# Redesigning a minibinder against a Variovorax guanylate cyclase

Our target is a guanylate cyclase from Variovorax, possibly just one domain of it. The site is mostly loops, with a little helix and strand. Every structure and binding effect we discuss is computed, and nothing is measured.

The target sequence: MVSADPDPDSDLDALLDVARRSGVREVLARLNARVPHRYTAIYRLSGDMLQCVHLIDKTGAVQPGFLAEVSLQDSFCQFVFRDGIFQTENSAFDHRLDGHPYQGIVVSYHAIPLVLEGRTLFGTLCHLDTVPCDLPAPELDLLQRVAAALPPFLERPAG

The starting binder, 93 residues long: MSEEEEEKLAEEIVEKMEEKYPDALDELFEIFLEYEETGDEDKLYEKFKKLKERKRKKYGNEAVQPLAQAFALYNNPDIRKYIIEEYRKYRNQ

Co-folded model of the target and the binder:
């Protein structure tokens, strides 16, 4: 038996098949299973608020209330929208986040913007945890590819 | 990070807070003790956010970083005991 590197086009195609057959939440479950982060989520921007519209909790526990919604101003998502990506392996030791309300609460955070056709911001696709986590480069690449392909599924119910 | 490195990090953070922000250290551990009794994650995070804001107003952003660091270490079950043990040394507990 020979182990080969992942094929990103095959991984993406498989995830898009999952989106068509089982819906966006199952795509997040598959993404989450590949990484150490406890949570994988989609947040929707509405006005100045971000609302969690899909959440996978790797442990299956009751969702903490702090994950449900946050103002844009208080979120790490503001940096995702500003820069096209935002990543921290540990917010508690990340001086860019000194004074931020979620520093030390959202400890690891790796997020990509979700942009609808016509350049409308939908929100973010992210991996996050309350403990430090790295995101390997191939998983970041996959997350970015999913973020680019997923928006049509966010506007319509999966089959 | 090795167990020795984690223990030393906890010592450094608690020492800094005891020297500069002993009121914040005590209030933080009250929040931890309440969580140990109730298991209420929502209250833990809400009280911690409020604590940070109170200390930001009192001391500025300088106080917020060690609070965030201590809180993050407490949330890591592998390290939690070292934060608690170090706090207790300063309070003879």
């Amino acid at each position: 038996m020979v182990s080969a590197d992942p094929d990103p086009d095959s991984d993406l195609d498989a995830l898009l098949d999952v989106a068509r057959r089982s819906g966006v939440r199952e795509v997040l479950a598959r993404l989450n299973a590949r990484v150490p982060h406890r949570y994988t989520a989609i947040y929707r921007l509405s006005g100045d608020m971000l609302q969690c519209v899909h959440l996978i909790d790797k442990t299956g526990a009751v969702q903490p209330g702090f994950l449900a919604e946050v103002s844009l101003q208080d979120s790490f998502c503001q940096f995702v929208f500003r820069d096209g990506i935002f990543q921290t392996e540990n917010s508690a030791f990340d001086h860019r986040l000194d004074g931020h309300p979620y520093q030390g609460i959202v400890v690891s955070y790796h997020a990509i913007p979700l942009v609808l056709e016509g350049r409308t911001l939908f929100g973010t696709l992210c991996h996050l945890d309350t403990v430090p986590c790295d995101l390997p480069a191939p998983e970041l690449d996959l997350l970015q590819r999913v973020a680019a392909a997923l928006p049509p599924f966010l506007e319509r119910p999966a089959g | 990070m090795s167990e020795e490195e984690e223990e030393k990090l906890a010592e450094e953070i608690v020492e800094k807070m005891e020297e500069k922000y002993p009121d914040a250290l005590d209030e933080l551990f009250e929040i931890f003790l309440e969580y140990e009794e109730t298991g209420d994650e929502d209250k833990l995070y809400e009280k911690f956010k409020k604590l940070k804001e109170r200390k930001r107003k009192k001391y500025g952003n300088e106080a917020v970083q060690p609070l965030a660091q201590a809180f993050a270490l407490y949330n890591n079950p592998d390290i939690r005991k070292y934060i608690i043990e170090e706090y207790r040394k300063y309070r003879n507990q």

The binder's third helix lies against target Phe66, Tyr102 and Ile105, while its fourth meets Ala92, Phe93, Asp98 and Gln103. Each trial makes replacements in the best design so far and is compared with it.

## Trial 1: Y45H and N61T

With Y45H and N61T, predicted affinity decreases. His45 touches target Phe66 and Ile105 as the tyrosine does, but its smaller, more polar ring may suit these hydrophobic partners less. Thr61 only grazes target Gly99, and binder Gln65 loses its hydrogen bond to Asp98. Either replacement could be responsible.

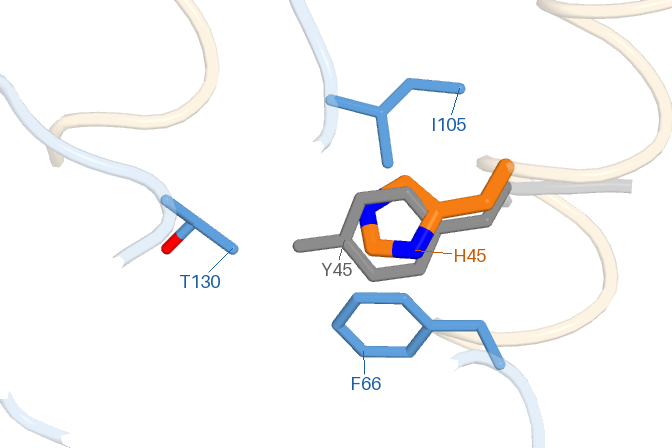
Y45H beside target Phe66, Ile105 and Thr130, with the old side chain gray, the new one orange and target residues blue. In every panel, a dashed line is a polar contact in that particular model; the description keeps to bonds found in a majority of the models.

## Trial 2: A68I

A68I is expected to give a weaker binder. Isoleucine, on the fourth helix, adds target Ala92 to alanine's contact with Gln103. Although new contacts appear elsewhere, binder Lys52 and Gln69 lose hydrogen bonds to the backbone of target His100 and Ala92, respectively. Perhaps the extra bulk unsettles its neighbours.

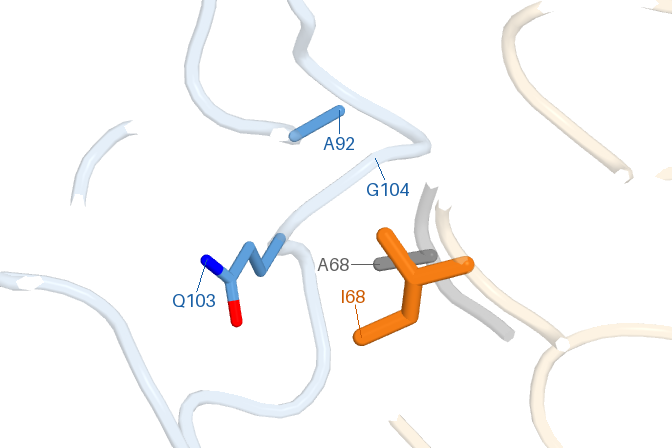
A68I with target Ala92, Gln103 and Gly104.

## Trial 3: M17L and N76Y

M17L and N76Y leave predicted affinity about the same. Position 17, in the first helix, has no lasting contact with the target. In the binder's loop, Tyr76 trades asparagine's contact with target Val131 for one with Pro132 and a hydrogen bond to Asn90, apparently an even exchange.

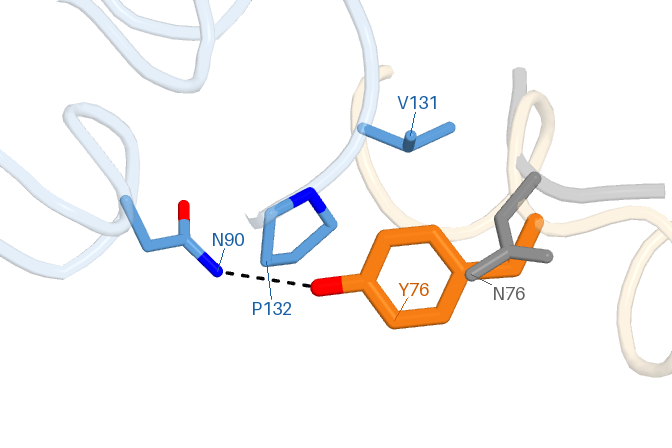
N76Y with target Asn90, Val131 and Pro132.

## Trial 4: F48E and A68S

After F48E and A68S, the modelled interaction gets much weaker, and no reliable complex emerges. In the starting design, binder Phe48 rests on target Ile105 and Ala68 on Gln103. Putting a charge against a hydrophobic isoleucine is plausibly costly, though we cannot separate that from the serine.

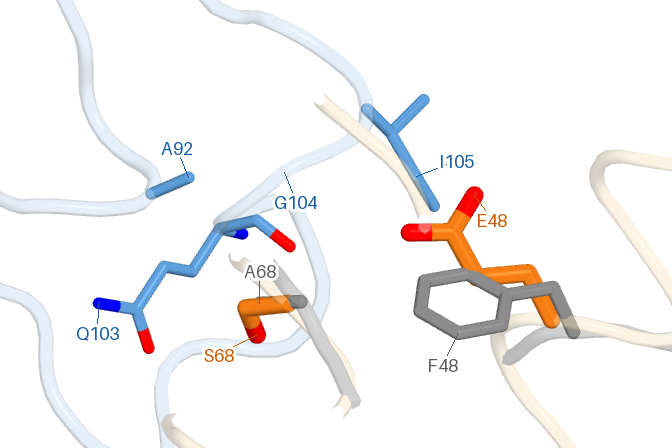
A68S and F48E laid onto the earlier pose, with target Ala92, Gln103, Gly104 and Ile105.

## Trial 5: K49H and Q65K

With K49H and Q65K, the modelled interaction is essentially unchanged. His49 stays against target Tyr102 and Ile105 but drops lysine's hydrogen bond to Tyr102. Lys65 turns glutamine's hydrogen bond with target Asp98 into a salt bridge and also bonds to His95. Gains and losses may cancel, or these bonds may matter little.

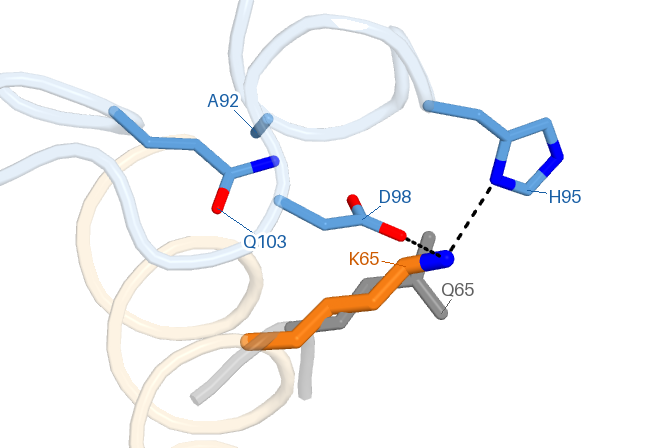
Q65K with target Ala92, His95, Asp98 and Gln103.

## Trial 6: Q65H, A68G and F71W

The variant carrying Q65H, A68G and F71W is expected to be a far weaker binder, and its placement is uncertain. The original fourth-helix residues meet target Asp98, Gln103 and Ile105, respectively. Glycine can destabilize a helix and tryptophan needs room, but neither explanation is tested separately.

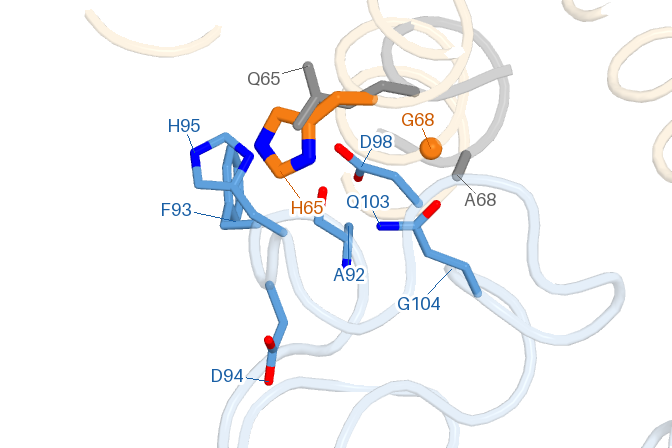
Q65H and A68G near target Ala92, His95, Asp98 and Gln103.

## Trial 7: A68L and F71Y

A68L with F71Y sharply decreases predicted affinity, leaving no trustworthy binding geometry. Both enlarge side chains facing the target, at Gln103 and Ile105. Crowding is a reasonable guess, but we have no dependable new contacts to check it against.

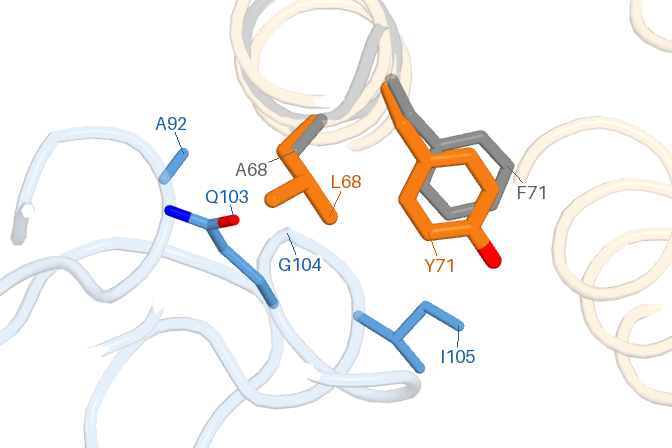
A68L and F71Y laid onto the earlier pose, with target Ala92, Gln103, Gly104 and Ile105.

## Trial 8: N61Q, Q65N and A68V

With N61Q, Q65N and A68V, the modelled interaction gets stronger. Asn61 only brushes target Asp98 and Gly99, whereas the longer Gln61 lies against Asp98 and hydrogen-bonds to the Gly99 backbone. Asn65 gives up glutamine's bond to Asp98. Val68 touches Ala92 as well as Gln103, as isoleucine does, but with less bulk. The credit belongs to the set, and we carry all three forward.

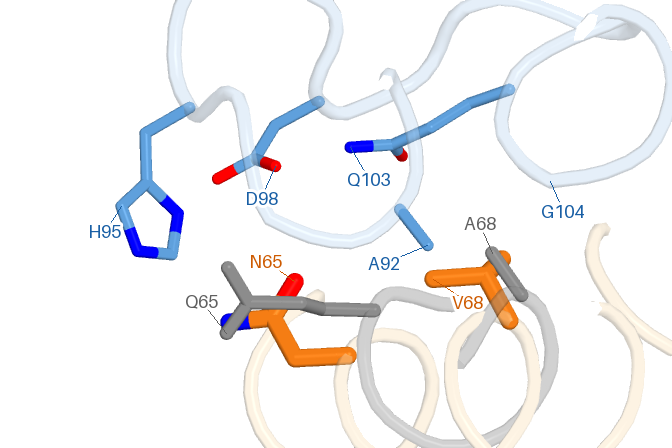
A68V and Q65N with target Ala92, His95, Asp98 and Gln103.

## Trial 9: N65D

N65D increases predicted affinity. Asparagine makes only glancing contact with target His95 and Asp98, and aspartate now puts a negative charge near Asp98, which should repel it. Elsewhere, binder Tyr45 gains target Pro64, while binder Asp42 loses contacts with Gly65 and Phe66. The contacts do not explain the gain, but Asp65 stays.

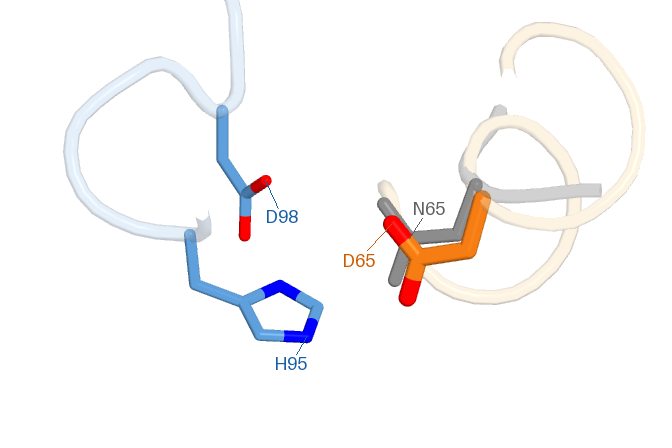
N65D with target His95 and Asp98.

## Trial 10: M17L

M17L alone makes no appreciable difference to predicted affinity. Neither methionine nor leucine steadily touches the target, as fits a conservative swap away from the interface. We keep Met17.

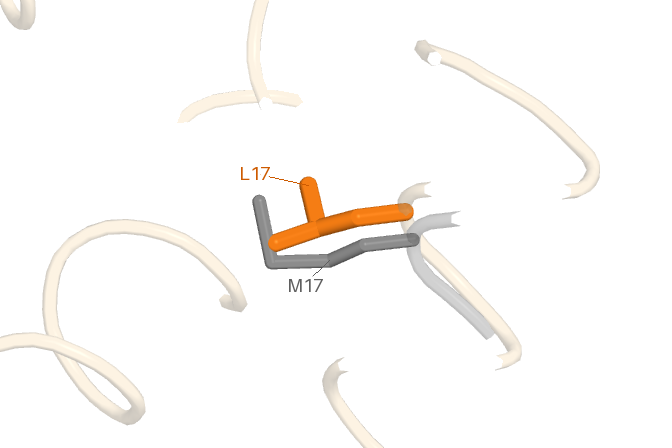
M17L, with no target residue close enough to draw.

## Trial 11: Y45F and D65N

Y45F and D65N together are expected to make a weaker binder. Phe45, lacking the hydroxyl, keeps target Phe66 and Ile105 but exchanges Pro64 for Thr130. Asn65 returns to skimming His95 and Asp98. That reverses the gain of trial 9 and could account for the decline, so the hydroxyl's value remains unclear.

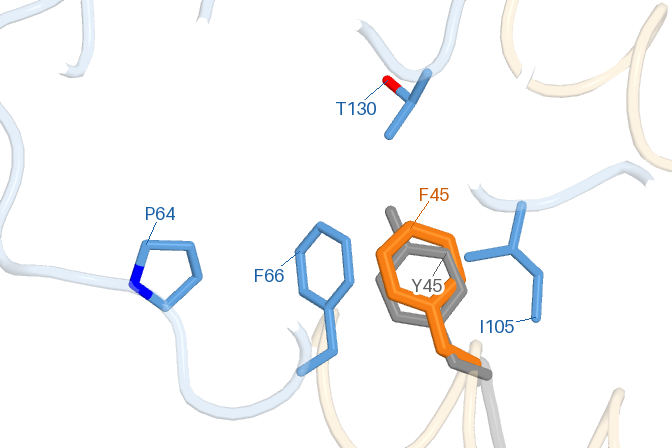
Y45F with target Pro64, Phe66, Ile105 and Thr130.

## Trial 12: R56Y and A72L

With R56Y and A72L, predicted affinity decreases steeply. Binder Arg56 normally rests on target Gly99, while Ala72 sits just within reach of Asn90, Ala92, Gly104 and Val107. Neither new residue holds a contact, the binder shifts, and packing against Ala92, Phe93 and Gln103 is lost. Leucine may not fit the space alanine occupies.

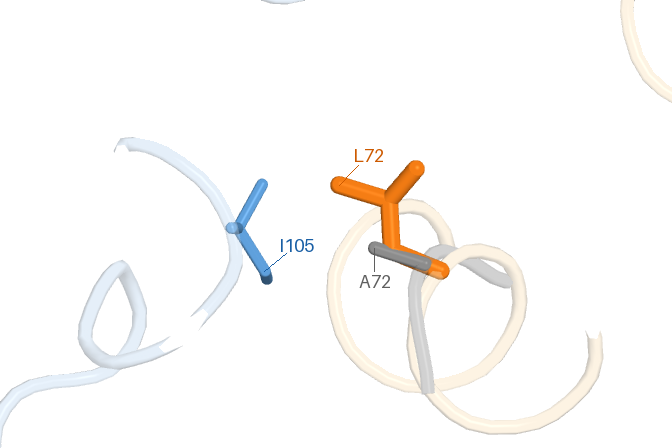
A72L with target Ile105, the old binder laid onto the new pose.

## Trial 13: R56A and A72S

The modelled interaction gets much weaker with R56A and A72S. Ala56 no longer reaches target Gly99, while Ser72 gains a hydrogen bond to Asn90. Serine is small, so crowding is a less convincing explanation here. Losing the long side chain at 56 may matter, as may adding polarity at 72.

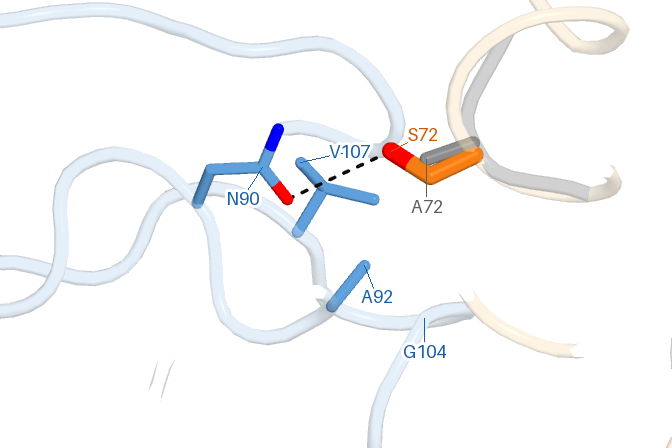
A72S with target Asn90, Ala92, Gly104 and Val107.

## Trial 14: Q61L and V68S

Q61L and V68S decrease predicted affinity. Leu61 still touches target Asp98, but cannot make glutamine's hydrogen bonds to that residue and the Gly99 backbone. Ser68 bonds to the Gln103 backbone but loses valine's contact with Ala92. The new bond apparently fails to repay the losses.

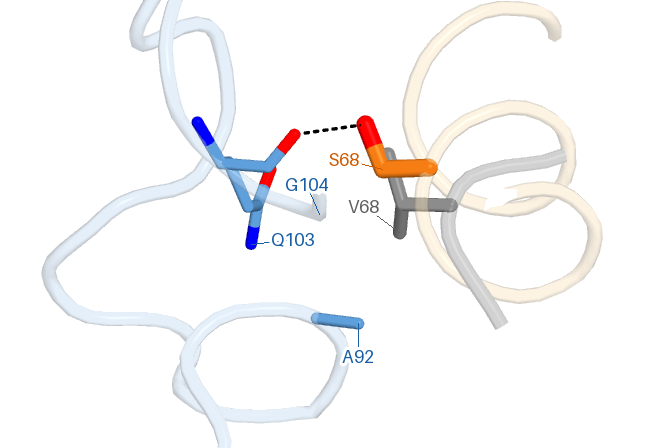
V68S with target Ala92, Gln103 and Gly104.

## Trial 15: K49I and F71Q

With K49I and F71Q, we have a design expected to be a stronger binder. Ile49 gives up lysine's hydrogen bond to target Tyr102 but still covers Pro101, Tyr102 and Ile105, a largely nonpolar patch that should suit it. Gln71 leaves phenylalanine's contact with Ile105 and just brushes Gly104. Binder Asn75 and Asp42 gain hydrogen bonds to the backbone of target Gly104 and Phe66, respectively. We keep both replacements without knowing their separate shares.

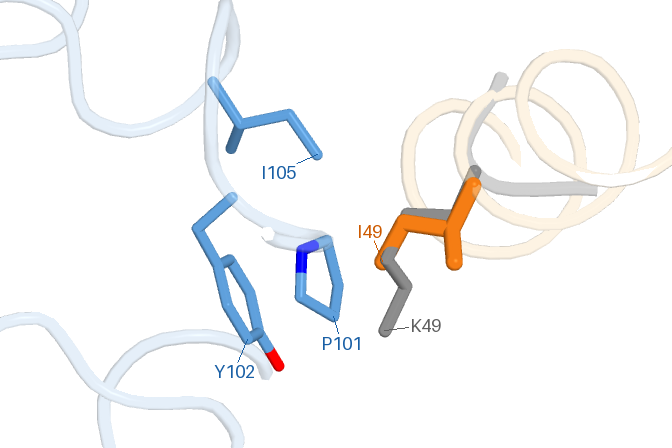
K49I with target Pro101, Tyr102 and Ile105.

## Trial 16: R56K

Predicted affinity holds roughly steady with R56K. Lysine touches target Gly99 more lightly than arginine but remains long and positive. Close packing there therefore seems dispensable, and the losses in trials 12 and 13 may reflect charge, length or position 72. Arg56 stays.

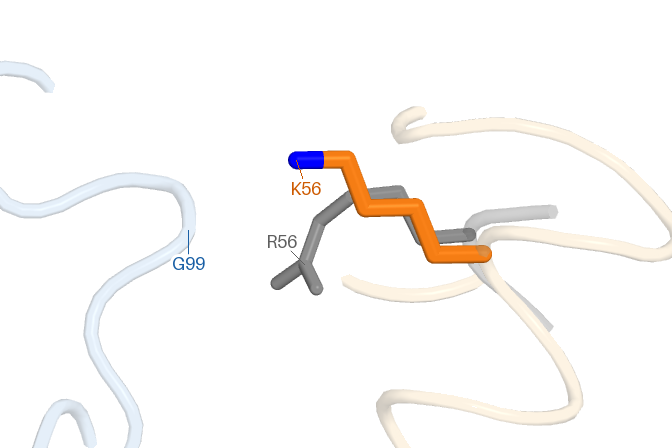
R56K with target Gly99.

## Trial 17: K52E

K52E makes the modelled interaction far weaker. From the third helix, Lys52 hydrogen-bonds to the backbone of target His100, Pro101 and Gln103. Its amino group can donate to carbonyl oxygens, which a charged glutamate cannot. Glu52 finds no stable partner, the binder moves, and contacts with Asp98 and Gly99 disappear. This lone replacement suggests that the lysine is an anchor.

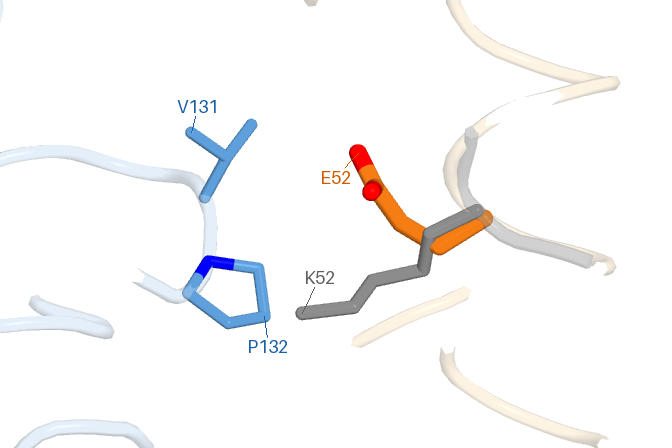
K52E with target Val131 and Pro132, the old binder laid onto the new pose.

## Trial 18: L9F, Y45F and Q69Y

L9F, Y45F and Q69Y bring a large decrease in predicted affinity, with no convincing bound arrangement. Binder Leu9 and Gln69 both normally touch target Phe93, so two added rings might crowd it. Tyr45 also loses its hydroxyl beside target Phe66 and Ile105, and we cannot divide the blame.

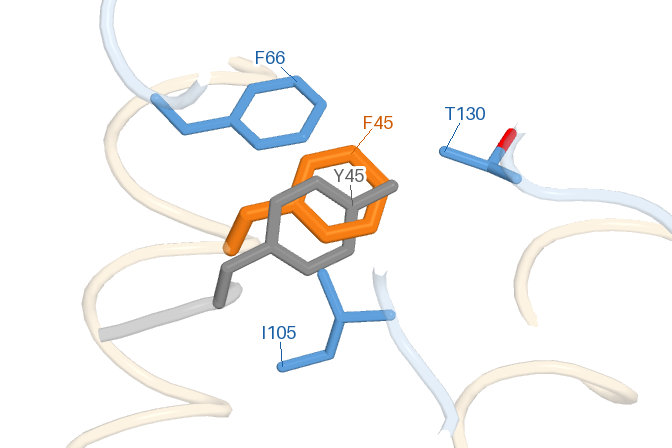
Y45F with target Phe66, Ile105 and Thr130.

## What this target wants from a binder

The best design overall comes from trial 15 and differs from the start by K49I, N61Q, Q65D, A68V and F71Q. It is expected to be a far stronger binder, and its interface is modelled with confidence.

The final sequence: MSEEEEEKLAEEIVEKMEEKYPDALDELFEIFLEYEETGDEDKLYEKFIKLKERKRKKYGQEAVDPLVQAQALYNNPDIRKYIIEEYRKYRNQ

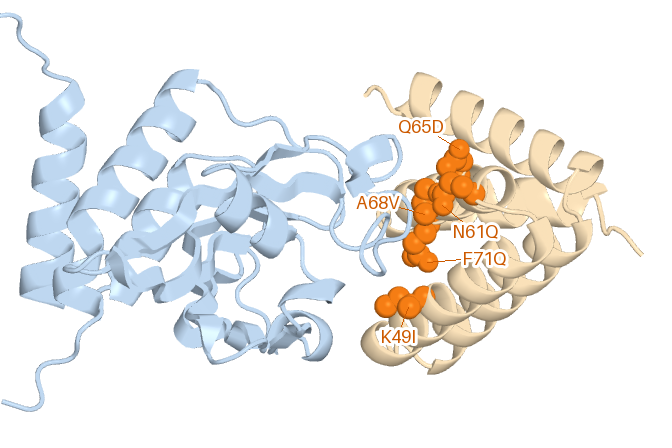
The final complex, target pale blue and binder pale orange, with side chains that differ from the start as orange spheres.

The predictions favor a hydrophobic face on the third helix, with Tyr45, Phe48 and Ile49 gathered around target Ile105 and extending to Phe66, Pro101 and Tyr102. Beside it, they favor Lys52 donating hydrogen bonds to the target's loop backbone, and a long, positive residue at 56. Binder Asp42 and Asn75 add backbone hydrogen bonds, though neither is varied.

On the fourth helix, they favor Gln61 bonding to target Asp98, a compact valine at 68 against Ala92 and Gln103, and glutamine at 71, although each arrives alongside other replacements. Aspartate beats asparagine at 65 for reasons that remain unclear.

The clearest things to avoid, on these predictions, are glutamate at 52 and isoleucine at 68. Combined replacements also argue, less firmly, against a charge at 48, larger rings at 71, changes to Ala72, and aromatic residues at 9 and 69 beside target Phe93.